User: The target is an exonuclease domain-containing protein from Aneurinibacillus.

Target sequence: MKHITTNWYKEKPVLDPQLIKEIQCMTETVREQAYPDRHLRNMRFIIFDTETTGFHPYAGDEIISIGAVIIENGQIQENNFFHEYICPTVSIPPVVTKLTGITDNDVQNAPPPLPVLHKFLHFIGENYLVAHCADFDMNFLNSKLKKLCKTKLYNPVIDTMTLAYHLLPTNKSYGLDMLLKQHEIKVEGRHTALGDAVMTADLYVRFIEELERRGIHTLHSLESYIKSMHLLRRRTESGYASL

Starting nanobody, numbered sequentially: QVQLQESGGGLVMTGGSLRLSCAVSGRTLDRNLMAWFRQAPGKEREFVSGMVMAGLLSYSADSVKDRFTISRDKTKNTVYLQMNSLKPEDTAVYYCAALGAGTTQRLDELNPNYYWGQGTQVTVSS

Co-folded model of the target and the binder:
Amino acid sequence: MKHITTNWYKEKPVLDPQLIKEIQCMTETVREQAYPDRHLRNMRFIIFDTETTGFHPYAGDEIISIGAVIIENGQIQENNFFHEYICPTVSIPPVVTKLTGITDNDVQNAPPPLPVLHKFLHFIGENYLVAHCADFDMNFLNSKLKKLCKTKLYNPVIDTMTLAYHLLPTNKSYGLDMLLKQHEIKVEGRHTALGDAVMTADLYVRFIEELERRGIHTLHSLESYIKSMHLLRRRTESGYASL
Amino acid sequence: QVQLQESGGGLVMTGGSLRLSCAVSGRTLDRNLMAWFRQAPGKEREFVSGMVMAGLLSYSADSVKDRFTISRDKTKNTVYLQMNSLKPEDTAVYYCAALGAGTTQRLDELNPNYYWGQGTQVTVSS
């Protein structure tokens, strides 16, 4: 009977109980946070993206990179970012390496998920999160947090794909590549977590500007806009919008 | 191994300009953090200007942000620091630094894992 052959990637996780407790405390603190209404331009947002081994977080695919930047006062903080590789328990499929440039060699010496998630939670704090197609990234993060720490992220989340859907109703698609081209955003570092986070941040700043032109200046007015537009479009387009 | 070689330092009058170069060998710059630091005699090494992902993000210290510009030449695997309107307080040894991809780091902070060049002297005379 052969033992596990070259799948060193499936090593038993070393679970530090103190890190788990700290992660649980941080997520519970956010769960209890109230968010007063503020002008969007006066808020701090964390824009993030993940790279993964595939599309199915509950069927064995895993995060291999997290990238994030901060928007504060309507501007990207250019000196302060998050960018980490994460060692997976599976090899990276060749198609993913071709797309992202991330190899098994890049990640085999990277930290396991628990320390990186702890560091990421410190980076994001209690802030609103922003991502393009955010449910995808949130499902991958929460799959690991539930498995390792029996918790999840409670930060509120704004999806730039959802914003695009409502702001640009005549578009045929809302993928990041098309939106970047449409808004003439310089494409650099595409399919890296940090690069995609920066480009999503650029897109989000432009969407805040458009929202302001439409009289939507505050957090609560934005949330009301998204909610009422989802209800309207569900009735006319038979689509289901998820988190 | 990554090797960094600075050049372009020298003596210049107040108000003058210099362009520093940092040639990188051993790997490409596309995913790295690259930065310029400087150290005047008797002072700690301090941040000047930096970039990540070939300029996707760039940042300069407040004291130089209107006068110094970091840039790169992809084809030559080289990072530049254009220094304009030089002042005597800019006199220092200027170091190029690099940090690998997938490492979280504020651009304006030191990291023990930086690769460093040997430095190039810039002297600004009155």

Advisor: All structures and binding outcomes here are computed, and none has experimental support.

User: How does L57Q+Y59A+D108M compare with the starting design, our first reference?

Advisor: It is predicted to underperform badly, with no reliable pose. In the reference, CDR2's Leu57 rests against target Glu78, Phe81 and Val198, while Tyr59 and CDR3's Asp108 meet target Asn79. The edits remove greasy surface, a ring and a hydrogen-bonding group together, so none can be singled out.

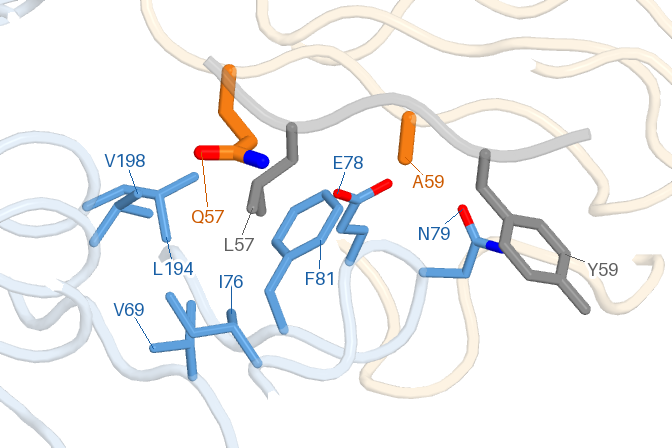
L57Q and Y59A near target Glu78, Asn79, Phe81 and Val198, with old side chains gray, new ones orange and target residues blue. In every panel, a dashed line is a polar contact in that particular model; the text counts only contacts that most of the models share.

User: Does A101N+Q105W in CDR3 improve binding, or is it a liability?

Advisor: It's a predicted liability. Asn101, like the alanine, only grazes target Tyr85. Trp105 forms a backbone hydrogen bond with target Phe81, which glutamine merely brushed, but binder Thr104 loses its backbone pairing with target His83. That may be a poor trade.

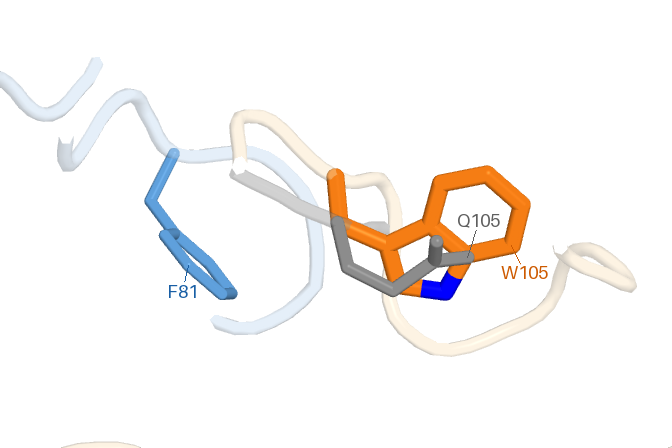
Q105W beside target Phe81.

User: Does R106T+L107H disrupt association with the target?

Advisor: Yes, the prediction is severe disruption, with no dependable placement. In the reference's CDR3, Arg106 lies against target Asn80, and Leu107 contacts target Asn79 and Phe81, pairing backbones with Asn79. Shorter threonine and more polar histidine may suit these spots poorly.

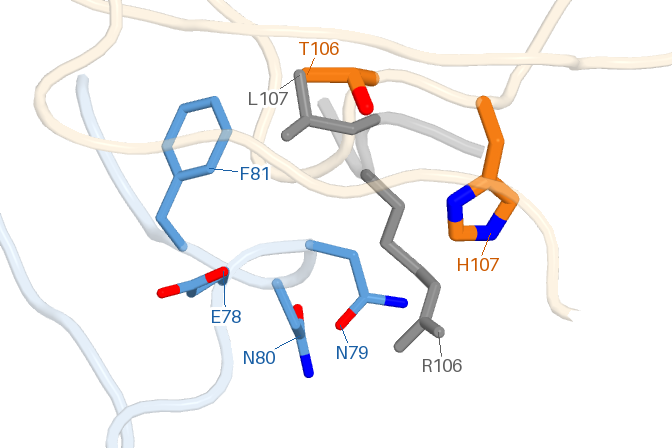
R106T and L107H overlaid on the earlier pose, near target Asn79, Asn80 and Phe81.

User: Could R31K+A54S+G55V cost the binder some grip?

Advisor: No, the modelled grip tightens, and this becomes the reference. Where Arg31 only skimmed the target, CDR1's Lys31 forms a salt bridge with target Asp106 and a hydrogen bond to target Gly101's backbone. CDR2 positions 54 and 55 previously made no lasting contact. Now Ser54 pairs backbones with target Gly189, and Val55 supplies nonpolar surface against target Leu194 and Gly195. Some neighboring packing is lost, while framework Lys74 gains a salt bridge with target Glu188. The credit can't be divided among the edits.

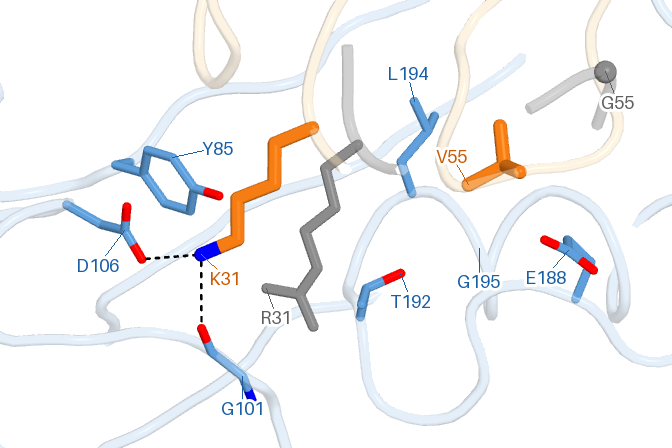
R31K and G55V with target Gly101, Asp106, Leu194 and Gly195.

User: What's your estimate for V55I+D108T: does it strengthen, weaken or preserve binding?

Advisor: It weakens it, by this estimate. Ile55 keeps valine's contacts, but binder Leu57 loses target Leu194 and Val198, perhaps crowded by its larger neighbor. Thr108 also gives up aspartate's hydrogen bond to target Asn79. Either loss could matter.

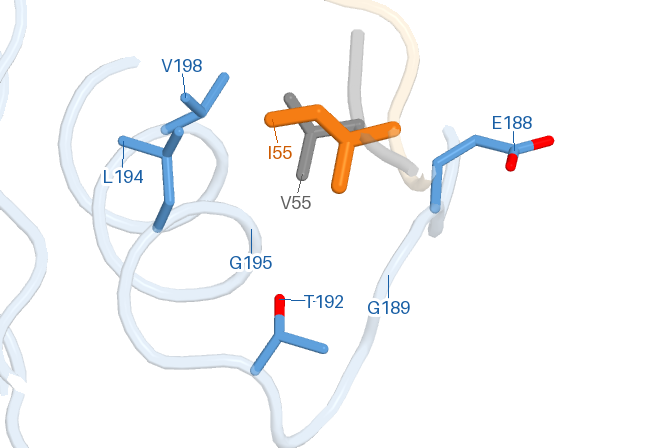
V55I near target Leu194, Gly195 and Val198.

User: How does V55Y+G102V fare against the reference?

Advisor: It probably matches it, in the model, so the reference stays. Tyr55 leaves target Leu194 and Gly195 and scarcely reaches Glu188. In CDR3, Val102 settles against target Phe81 and His83, where glycine made only glancing contact, though binder Thr104, Arg106 and Leu107 shed some packing. Gains and losses may cancel.

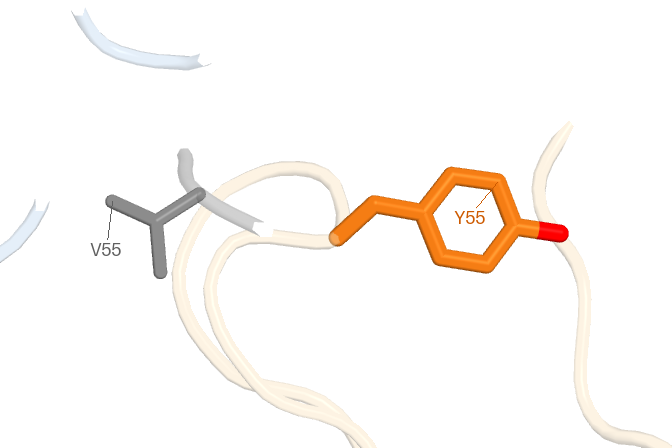
V55Y with the old binder overlaid on the new pose, and no target residue close enough to draw.

User: Is L107D an improvement or a liability?

Advisor: It's a major predicted liability, leaving no credible pose. Leucine fitted against target Asn79 and Phe81. Aspartate likely fails because it puts a charge beside that aromatic ring and near acidic target Glu78. This suggests the histidine here contributed to round three's decline.

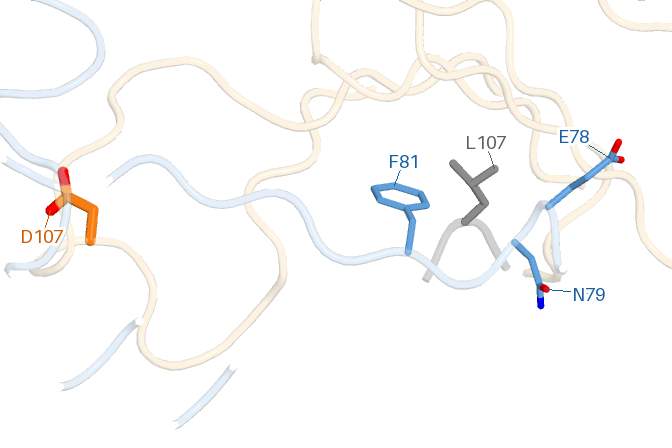
L107D overlaid on the earlier pose, near target Glu78, Asn79 and Phe81.

User: Does G102N disrupt association?

Advisor: No, predicted association is about unchanged, and the reference stands. Asn102 leans on target Tyr85, which glycine hardly reached, and binder Tyr59 and Asp108 add packing with target Glu78 and Asn79 respectively. The position evidently has room for a side chain, but these contacts bring no clear benefit.

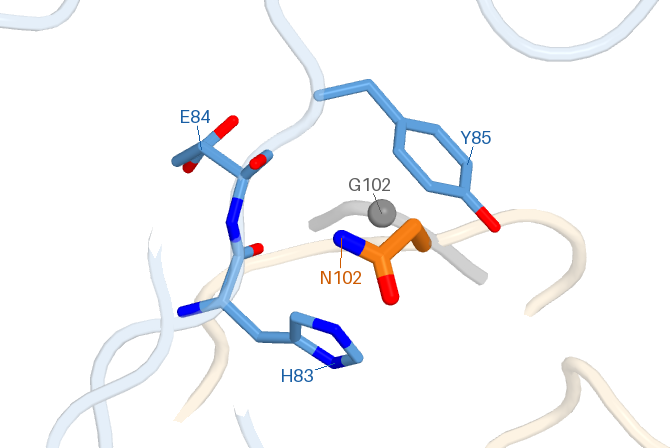
G102N beside target His83, Glu84 and Tyr85.

User: Could V55T+G102S+T104P loosen the grip?

Advisor: Yes, the predicted grip loosens drastically, and no convincing pose emerges. In the reference's CDR3, Thr104 hydrogen-bonds with target His83 and Glu84 through backbone and side chain. Proline has neither a backbone NH nor a hydroxyl, making it the main suspect. However, Thr55 also brings polarity to target Leu194, and Ser102's effect isn't isolated.

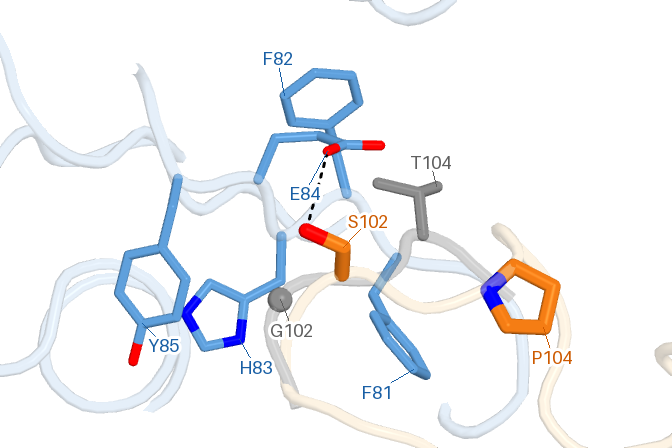
T104P and G102S along target Phe81 through Tyr85.

User: Would you expect S54T+Y59D to strengthen, weaken or preserve binding?

Advisor: I'd expect it to weaken binding. Thr54 retains the backbone bond with target Gly189, and Asp59 keeps tyrosine's contact with target Asn79 while adding a hydrogen bond. The contacts don't explain the decline, though losing the ring or placing an acid near target Glu78 might.

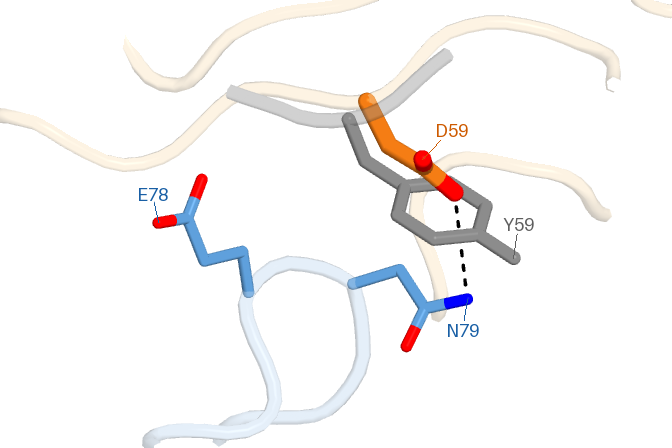
Y59D beside target Glu78 and Asn79.

User: Evaluate Y59L on its own.

Advisor: It is predicted to underperform the reference. Leucine still touches target Asn79, so contact alone isn't enough. Every variant replacing Tyr59 so far has fared worse, suggesting that its broad, flat ring suits the asparagine's amide.

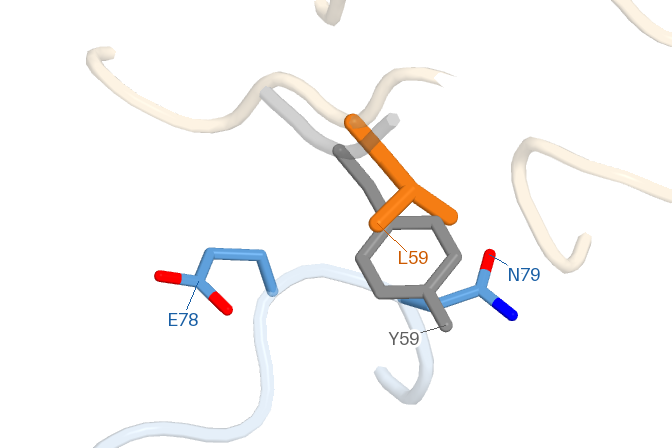
Y59L beside target Glu78 and Asn79.

User: Does A101L+D108S help or hurt?

Advisor: It improves predicted binding and becomes the reference. Ala101 only brushed target Tyr85, whereas Leu101 nestles against target Phe81 and His83 and hydrogen-bonds to His83 through its backbone. Ser108 keeps a side-chain hydrogen bond to target Asn79 and adds one from its backbone, as does binder Leu107, while Thr104 loses packing with target Glu84. Both better ring coverage and extra hydrogen bonds could contribute.

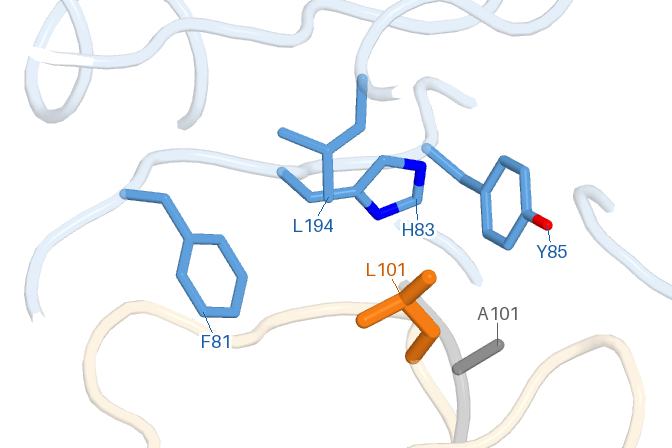
A101L among target Phe81, His83, Tyr85 and Leu194.

User: Does G102T disrupt association?

Advisor: No, the model has association promoted, and this is the new reference. The contacts don't show why: threonine, like glycine, sits at the fringe of target His83, Glu84 and Tyr85, and binder Leu107 loses its backbone pairing with target Asn79. Branched threonine may steady CDR3, though that is conjecture.

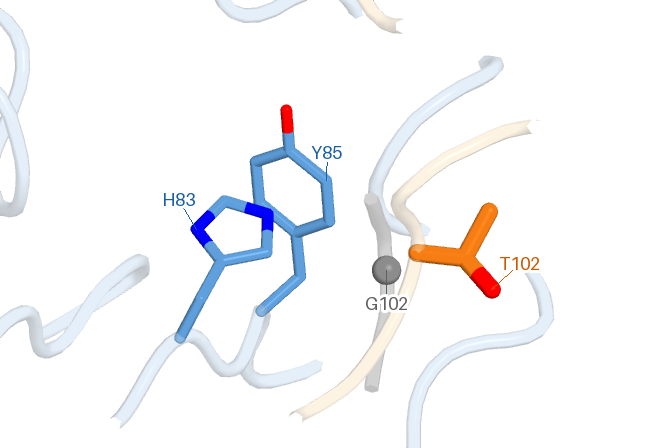
G102T near target His83 and Tyr85.

User: Could L101P+S108T cost some grip?

Advisor: Yes, the computed grip loosens sharply. Pro101 loses leucine's packing with target Phe81 and its packing and hydrogen bond with His83, plausibly because proline is compact and lacks a backbone NH. Thr108 forfeits serine's hydrogen bonds and hardly meets target Asn79, as in round five. Small gains elsewhere don't compensate, and either edit could be responsible.

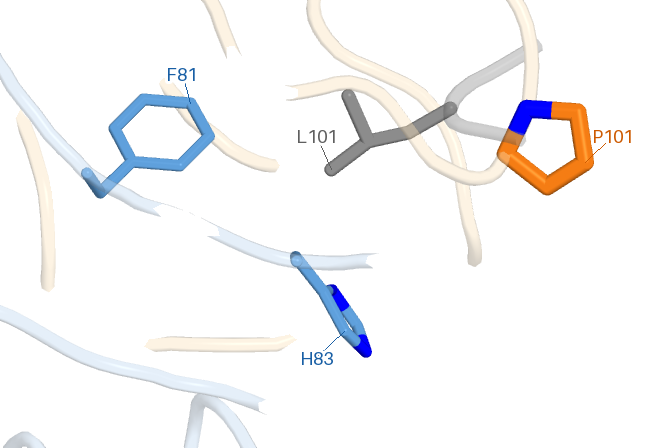
L101P beside target Phe81 and His83.

User: Which design is best overall?

Advisor: The round thirteen design, carrying R31K+A54S+G55V+A101L+G102T+D108S. It is predicted to be far better than the start, with a confidently modelled interface.

Its sequence: QVQLQESGGGLVMTGGSLRLSCAVSGRTLDKNLMAWFRQAPGKEREFVSGMVMSVLLSYSADSVKDRFTISRDKTKNTVYLQMNSLKPEDTAVYYCAALGLTTTQRLSELNPNYYWGQGTQVTVSS

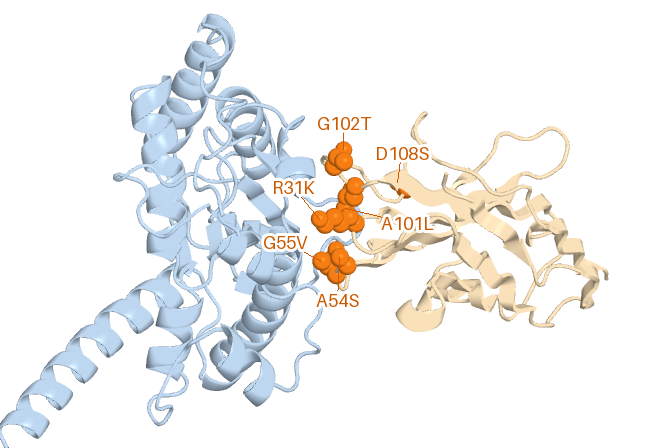
The final complex, with the target pale blue, the binder pale orange and side chains that differ from the start as orange spheres.

User: What does this target want from a binder?

Advisor: The predictions favor a CDR3 that follows target Asn79 through Glu84, with Thr104 hydrogen-bonding to His83 and Glu84, Leu101 covering Phe81 and His83, and nonpolar Leu107 and small, polar Ser108 at Asn79. Threonine is preferred at binder position 102, for unclear reasons.

In CDR2, they favor aromatic Tyr59 against target Asn79, hydrophobic Val55 and Leu57 around target Leu194, and Ser54 pairing backbones with target Gly189. Positive side chains complement the target's acids: Lys31 meets Asp106, and framework Arg72 and Lys74 meet Glu188. Several of these preferences rest on combined edits.

The clearest things to avoid are aspartate at binder position 107 and leucine in place of Tyr59. Proline at 101 or 104 and threonine at 108 also look unfavorable, though they appear only alongside other edits.